Mutating a nanobody against a DUF3343 domain-containing protein

The target, from Intestinibacter: MNEMYIISFNSTHQAIKCDKVFGKNEMDYAVLPTPREITQSCGISIKFSIENIDNVKEIIDENQIEYKGMYKIFKQDGKKQVEEIN

The starting nanobody: QVQLQESGGGLVQAGGSLRLSCAVSGITVSDLYSYWYRQAPGKQRELVAIIYENGNQVYADSAKGRFTISRDNTKNTVYLQMDNLKPEDTAVYYCNAGTIFNQYWGQGTQVTVSS

Modelled complex:
């Protein structure tokens, strides 16, 4: 894939809550470490499909999941780029 | 040609210990972040532990204080040391590893903890 989309979190608790909620709702997602381009500290992020972004946001709001941001990660000229989305 | 193969599962009495191994081929394990997940019958998959490329570790609450994730770069292998096992730890344990663009999964290894 040329790009991916993630939700990053300020706390491990919120990331694990999101993982549990997305699993219960049978979302298309994966757990991964937060890329260093977003933060130099380690953290947990949730990868999701951009075509599902409206459903992702709805589920997050309905379950009062707190997150740091949503990001697009892609390669441009062989270099990783990170853009916040919204 | 990246492959992850779990081993080390089995039957163990409550209070016992197991060490799971995830042998990685086709890529250098120190270039990866690695995870252990588990799934019990009829339950959703849950995260157990993560080890980052830099060696930092993160644990789910259910694993803290009892489980240790580690990596041996000379053997290209990721481990999960599980101590003080409880019946609720019974599950298939999967290793996952990857980079931000590529994820790889193992086939799973069964852990059964008897009371």
């Amino acid at each position: 894939m040329n790009e991916m989309y993630i939700i990053s979190f300020n706390s491990t608790h919120q990331a694990i809550k999101c993982d549990k909620v997305f699993g219960k709702n049978e979302m298309d997602y994966a757990v991964l470490p937060t890329p260093r381009e977003i933060t130099q500290s380690c953290g947990i992020s949730i990868k999701f499909s951009i075509e599902n972004i409206d459903n992702v946001k709805e589920i997050i709001d309905e379950n009062q999941i707190e997150y740091k941001g949503m990001y697009k990660i892609f390669k441009q000229d062989g270099k990783k780029q990170v853009e916040e989305i919204n | 040609q990246v492959q992850l193969q779990e081993s080390g599962g089995g039957l163990v009495q409550a209070g016992g210990s197991l060490r799971l191994s995830c042998a990685v081929s086709g890529i250098t394990v120190s270039d990866l972040y690695s995870y252990w997940y588990r799934q019990a019958p009829g339950k959703q998959r849950e995260l157990v532990a993560i080890i980052y490329e830099n060696g930092n570790q993160v644990y789910a609450d259910s694993a803290k204080g009892r489980f240790t994730i580690s990596r041996d770069n000379t053997k290209n292998t990721v481990y999960l040391q599980m101590d003080n096992l409880k019946p609720e730890d019974t599950a298939v344990y999967y290793c996952n590893a990857g980079t931000i663009f590529n994820q790889y999964w193992g086939q799973g290894t069964q852990v059964t903890v008897s009371s």

The site combined target helices (T12, I16, D19, K20, K24), strands (M4, A30 to P33, I44, K47, K80) and loops (P35, R36, G43), a mixture of nonpolar and charged surface. Numbering is sequential along each chain and follows no antibody scheme.

Nothing here was measured; every structure and effect was predicted. Each trial mutated the incumbent, the best design so far, beginning with a nanobody that could not be placed reliably on the target.

1. The mutations were Y to Q at position 33 and Y to L at position 35, both in CDR1 and without established contacts. The predicted effect was that binding became neither stronger nor weaker, and neither mutation was kept. The binder's Q33 rested on target P33, while L35 only grazed target V31.

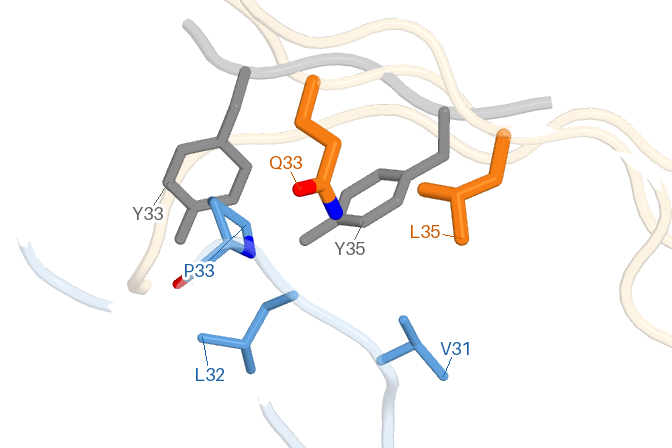
Positions 33 (Y to Q) and 35 (Y to L) near target V31, L32 and P33, with old side chains gray, new ones orange and target residues blue. These views use one predicted model apiece and draw its polar contacts as dashes; the description keeps to bonds found in a majority of the models.

2. N to Y at position 56 (CDR2) accompanied F to D at position 101 (CDR3); neither original had a known partner. The pair was predicted to be unfavorable and was dropped. The binding mode remained undefined, so contacts offered no explanation.

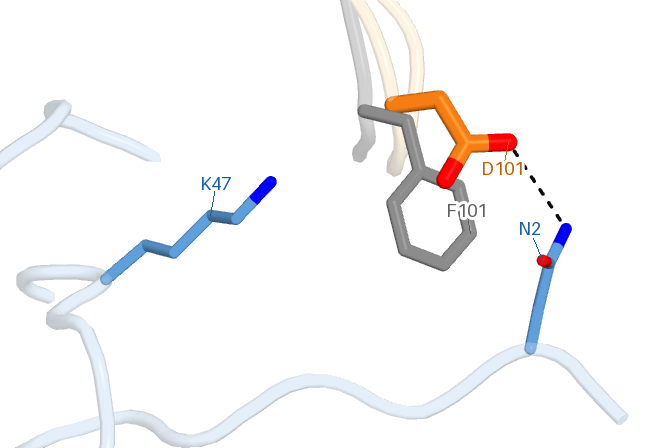
F to D at position 101 near target N2 and K47, with the old binder overlaid on the new pose.

3. Y to F at position 33 and I to Y at position 100 again replaced residues with no defined contacts. This variant was a stronger predicted binder and became the incumbent. F33 lay against target L32 and P33. Y100 touched target M4, P33, P35, I73 and K80 and hydrogen-bonded to the P33 backbone. Covering nonpolar surface with rings probably helped, though the two contributions could not be separated.

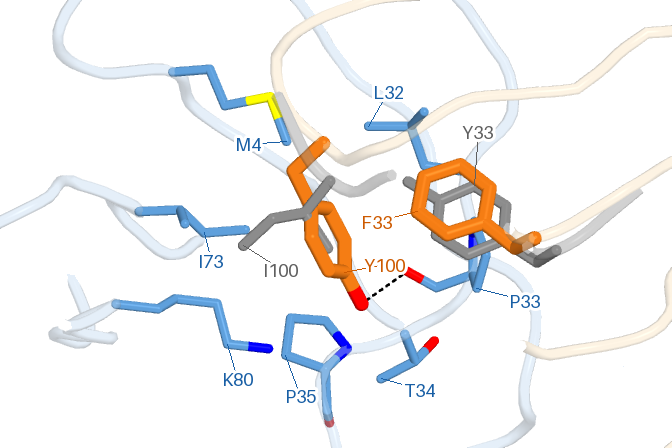
Positions 100 (I to Y) and 33 (Y to F) near target M4, L32, P33 and P35.

4. The mutations were N to D at position 54, V to I at position 58 and F to D at position 101. N54 had hydrogen-bonded to target R36, V58 had touched target I44, and F101 target K75. The predicted effect was much stronger binding, and all were carried forward. In a shifted pose, I58 covered target G43 and I44, while D54 and D101 only brushed target R36 and M1. Binder Y37 gained a hydrogen bond to target D19, and binder E46 a salt bridge to target K20, although Y100 lost its bond to target P33. The gain may have come from this reseating as a whole.

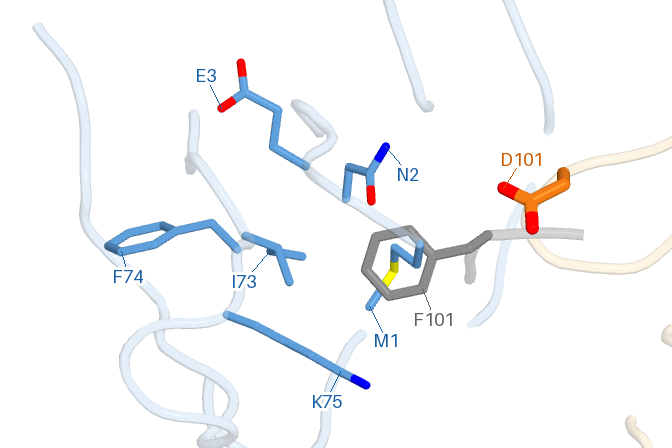
F to D at position 101 near target M1, N2, E3 and K75.

5. This trial combined F to Y at position 33, Y to F at position 52, Y to L at position 100 and D to F at position 101. F33 and Y52 had covered target L32 and P33, with Y52 bonded to the G43 backbone. Y100 had contacted target M4, L32 and K47, and D101 had grazed target M1. The set was computed to be highly unfavorable and was discarded. No reliable pose survived, and no single cause could be identified.

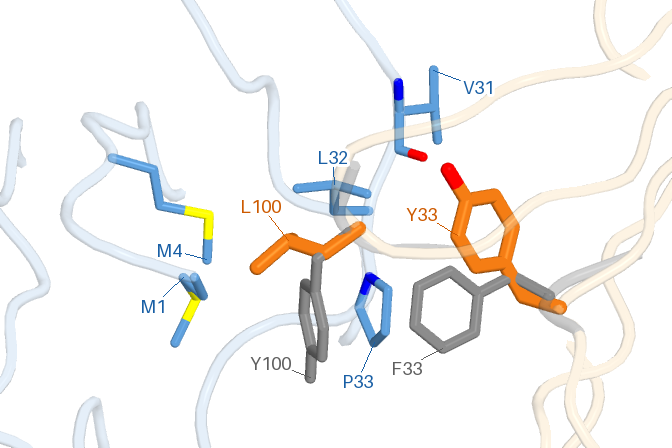
Positions 100 (Y to L) and 33 (F to Y) near target M4, L32 and P33, overlaid on the earlier pose.

6. I to L at position 58 altered the contact with target G43 and I44, and Y to W at position 100 that with target M4, L32 and K47. The variant was a much weaker predicted binder than the incumbent, which stayed. The pose moved: L58 lost steady contact, W100 lay on target K75, and binder Y35 left target V31. Side-chain shape, beyond hydrophobicity, apparently mattered at one or both positions.

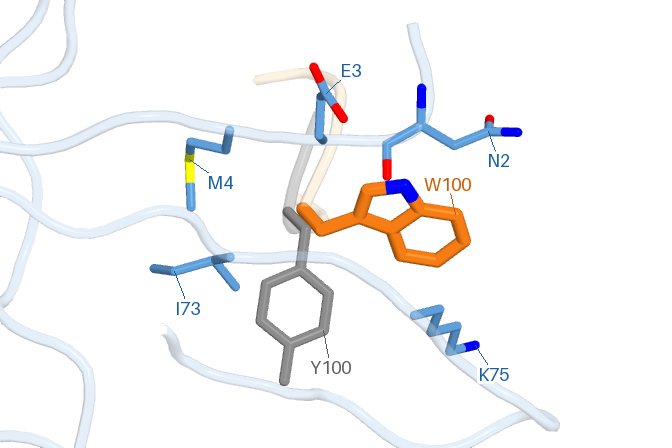
Y to W at position 100 near target M4, I73 and K75, with the old binder overlaid on the new pose.

7. The mutations were Y to D at position 52, Q to T at position 57, T to D at position 99 and Y to D at position 100. Both tyrosines had lain on target L32, T99 had skimmed it, and Q57 had lacked a steady partner. The expected effect was far weaker binding, so the incumbent remained. The variant could not be placed reliably, perhaps because charges replaced two rings on nonpolar surface at once.

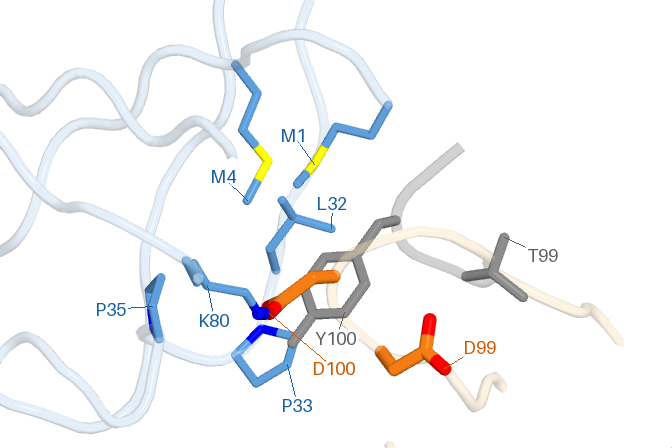
Positions 100 (Y to D) and 99 (T to D) near target M4, L32 and P33.

8. T to D at position 99 was paired with Q to H at position 103, where the old residues had skimmed target L32 and rested on target A30, respectively. The pair was predicted to be favorable, giving a new incumbent. D99 still skimmed L32, and H103 lightly touched target A30, V31 and L32. Such faint contacts did not explain the gain.

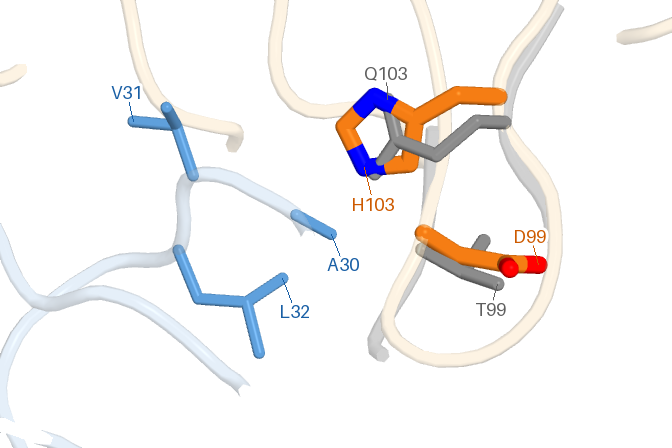
Positions 103 (Q to H) and 99 (T to D) near target A30, V31 and L32.

9. F to Y at position 33 added a hydroxyl to the ring on target L32 and P33, and Y to Q at position 59 replaced a residue grazing target T12. The variant was a far weaker predicted binder and was set aside. Y33 kept its neighbors, Q59 had none, and binder Y37 and Q44 lost contacts with target D19 and K20. A hydroxyl is costly to bury without a partner, which may have contributed.

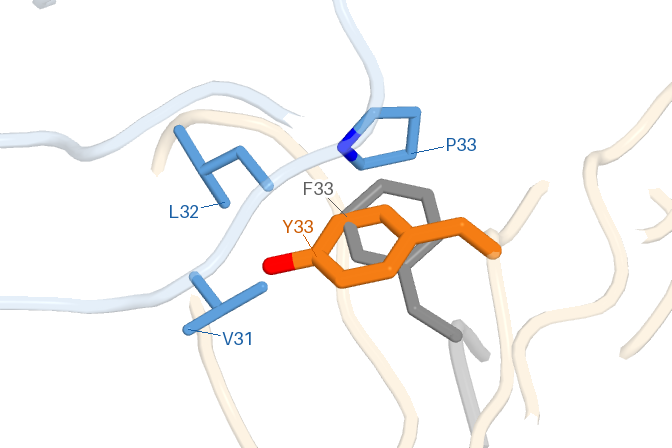
F to Y at position 33 near target V31, L32 and P33.

10. The mutations were F to Y at position 33, Y to D at position 52 and D to G at position 54. In this incumbent both rings covered target L32 and P33, Y52 bonded to the L32 and G43 backbones, and D54 formed a salt bridge with target R36. The computed effect was much weaker binding, and nothing was kept. Y33 held its contacts, D52 touched only target P33, and G54 had no steady partner. The lost bridge and the added hydroxyl were both plausible causes.

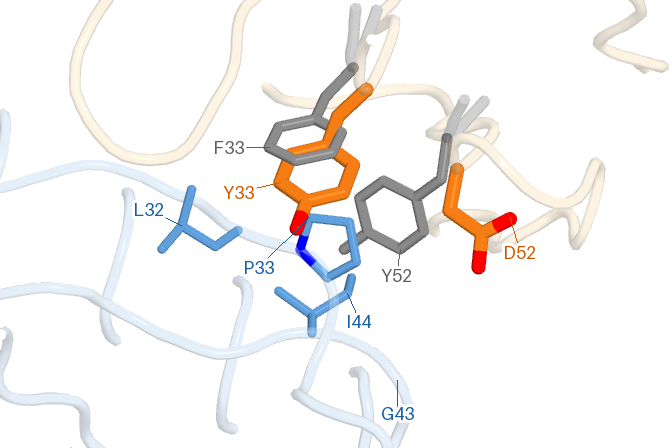
Positions 52 (Y to D) and 33 (F to Y) near target L32, P33, G43 and I44.

11. This trial made F to M at position 33, Y to W at position 35, Y to I at position 52 and Y to E at position 59. The old residues had contacted target V31 to P33, G43 and, faintly, T12, with Y35 bonded to the V31 backbone. The set was predicted to be strongly unfavorable and was dropped. M33, W35 and I52 still touched the target, and E59 grazed target I16, but the pose shifted. The hydrogen bonds from positions 35 and 52 disappeared, as did the salt bridge to target K20, suggesting that nonpolar contact alone could not hold the alignment.

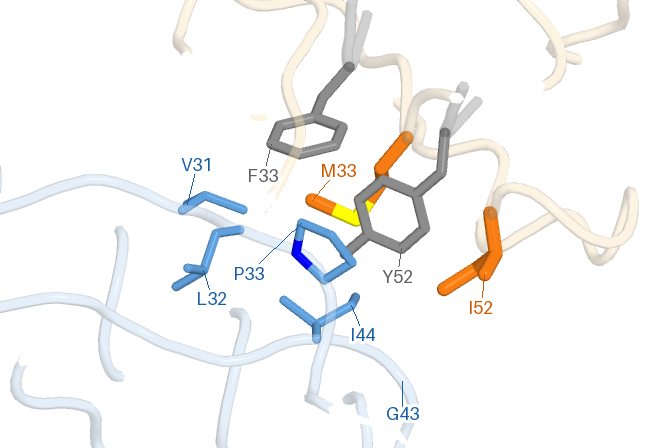
Positions 33 (F to M) and 52 (Y to I) near target V31, L32, P33 and G43.

12. Y to D at position 52, previously bonded to target L32 and G43, came with Q to K at position 57, previously unengaged. The variant was about equal to the incumbent in predicted binding and did not replace it. D52 touched target P33, and K57 remained free. Binder Q44 gained a bond to the target's K20 backbone, while binder Y37 left target D19. Y52 thus seemed dispensable, pointing suspicion in trial 10 toward positions 33 and 54.

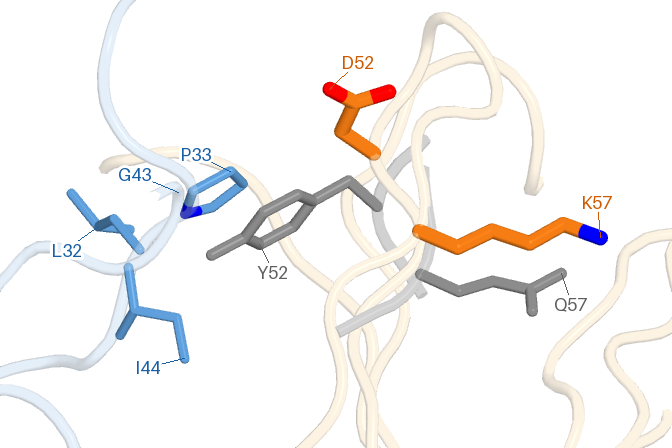
Positions 52 (Y to D) and 57 (Q to K) near target L32, P33, G43 and I44.

13. Y to F at position 52 removed the hydroxyl beside target L32 and G43, and H to Q at position 103 replaced a light contact with target A30 to L32. The modelled effect was weaker binding, so the incumbent stood. F52 kept its packing without the hydrogen bonds, Q103 rested on target A30, and binder E46 lost its bridge to target K20. Since trial 12 tolerated losing the same hydrogen bonds, the lost bridge or histidine may have mattered more.

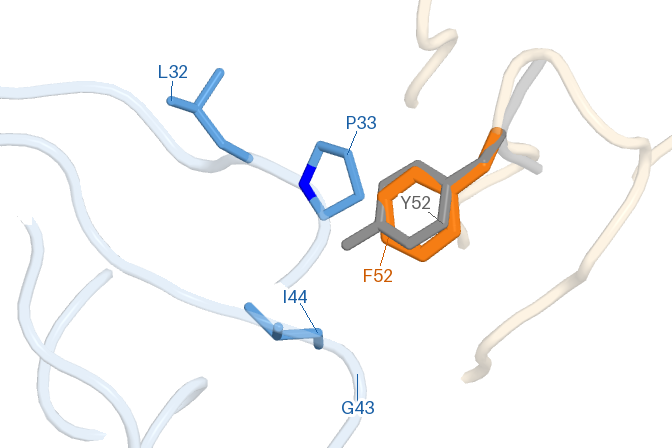
Y to F at position 52 near target L32, P33, G43 and I44.

14. F to Y at position 33 and Y to T at position 52 changed both rings on target L32 and P33. The pair was computed to be very unfavorable and was discarded. Y33 retained both contacts, and T52 only target P33. The interface resembled that of trial 12, which cast further suspicion on Y33 without isolating it.

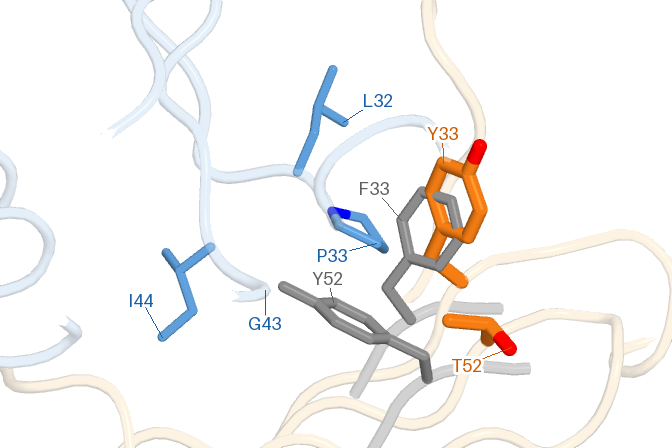
Positions 52 (Y to T) and 33 (F to Y) near target L32, P33, G43 and I44.

15. The mutations were V to F at position 29, S to A at position 34, Y to D at position 52 and Q to K at position 57. Only Y52 had engaged the target steadily, at L32, P33 and G43. This variant was a stronger predicted binder and became the incumbent. As in trial 12, D52 touched target P33, and binder Q44 bonded to target K20. The difference lay in F29 and A34, which made no steady contact and perhaps acted by shaping CDR1.

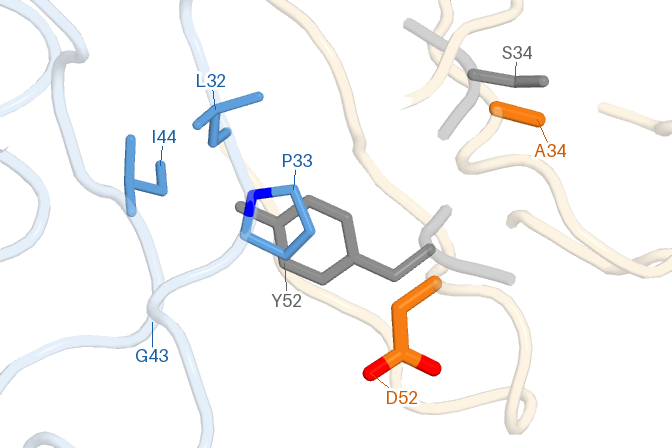
Positions 52 (Y to D) and 34 (S to A) near target L32, P33, G43 and I44.

16. Four reversions were combined: F to Y at position 33, D to N at position 54, D to T at position 99 and Y to I at position 100. F33 had covered target L32 and P33, D54 had paired with target R36, D99 had grazed target L32, and Y100 had contacted target M4, L32 and K47. The predicted effect was far weaker binding, and none was kept. Y33 held its contacts, but N54 and T99 disengaged. I100 retained target M4 and K47 but lost L32. Reduced charge pairing and nonpolar cover probably contributed.

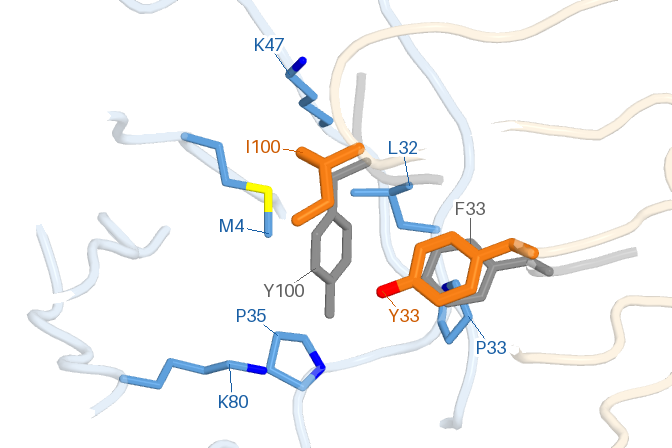
Positions 100 (Y to I) and 33 (F to Y) near target M4, L32, P33 and K47.

The best design came from trial 15, with a confidently modelled interface and far stronger predicted binding than the start: QVQLQESGGGLVQAGGSLRLSCAVSGITFSDLFAYWYRQAPGKQRELVAIIDEDGNKIYADSAKGRFTISRDNTKNTVYLQMDNLKPEDTAVYYCNAGDYDNHYWGQGTQVTVSS

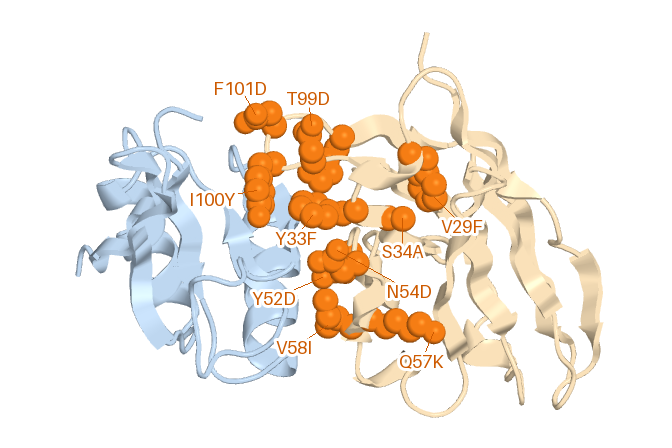
The final complex, with the target pale blue, the binder pale orange and side chains differing from the start as orange spheres.

The predictions favored nonpolar cover for the target's V31 to P33 stretch and its neighbors: binder F33 on L32 and P33, Y100 on M4 and L32, and I58 on P33, G43 and I44. Binder Y35 and Q44 added hydrogen bonds to the target backbone at V31 and K20, and the backbone of Y100 bonded to target K47. Acidic binder residues matched the surrounding basic ones on the target: E46 with K20, E53 and D54 with R36, and D101 with K47. Binder position 52 tolerated aspartate, while F29 and A34 appeared to help indirectly.

The predictions argued against restoring tyrosine at binder position 33, replacing Y100 or removing the acid at position 54. Every variant that did so fared much worse, although each also carried other mutations.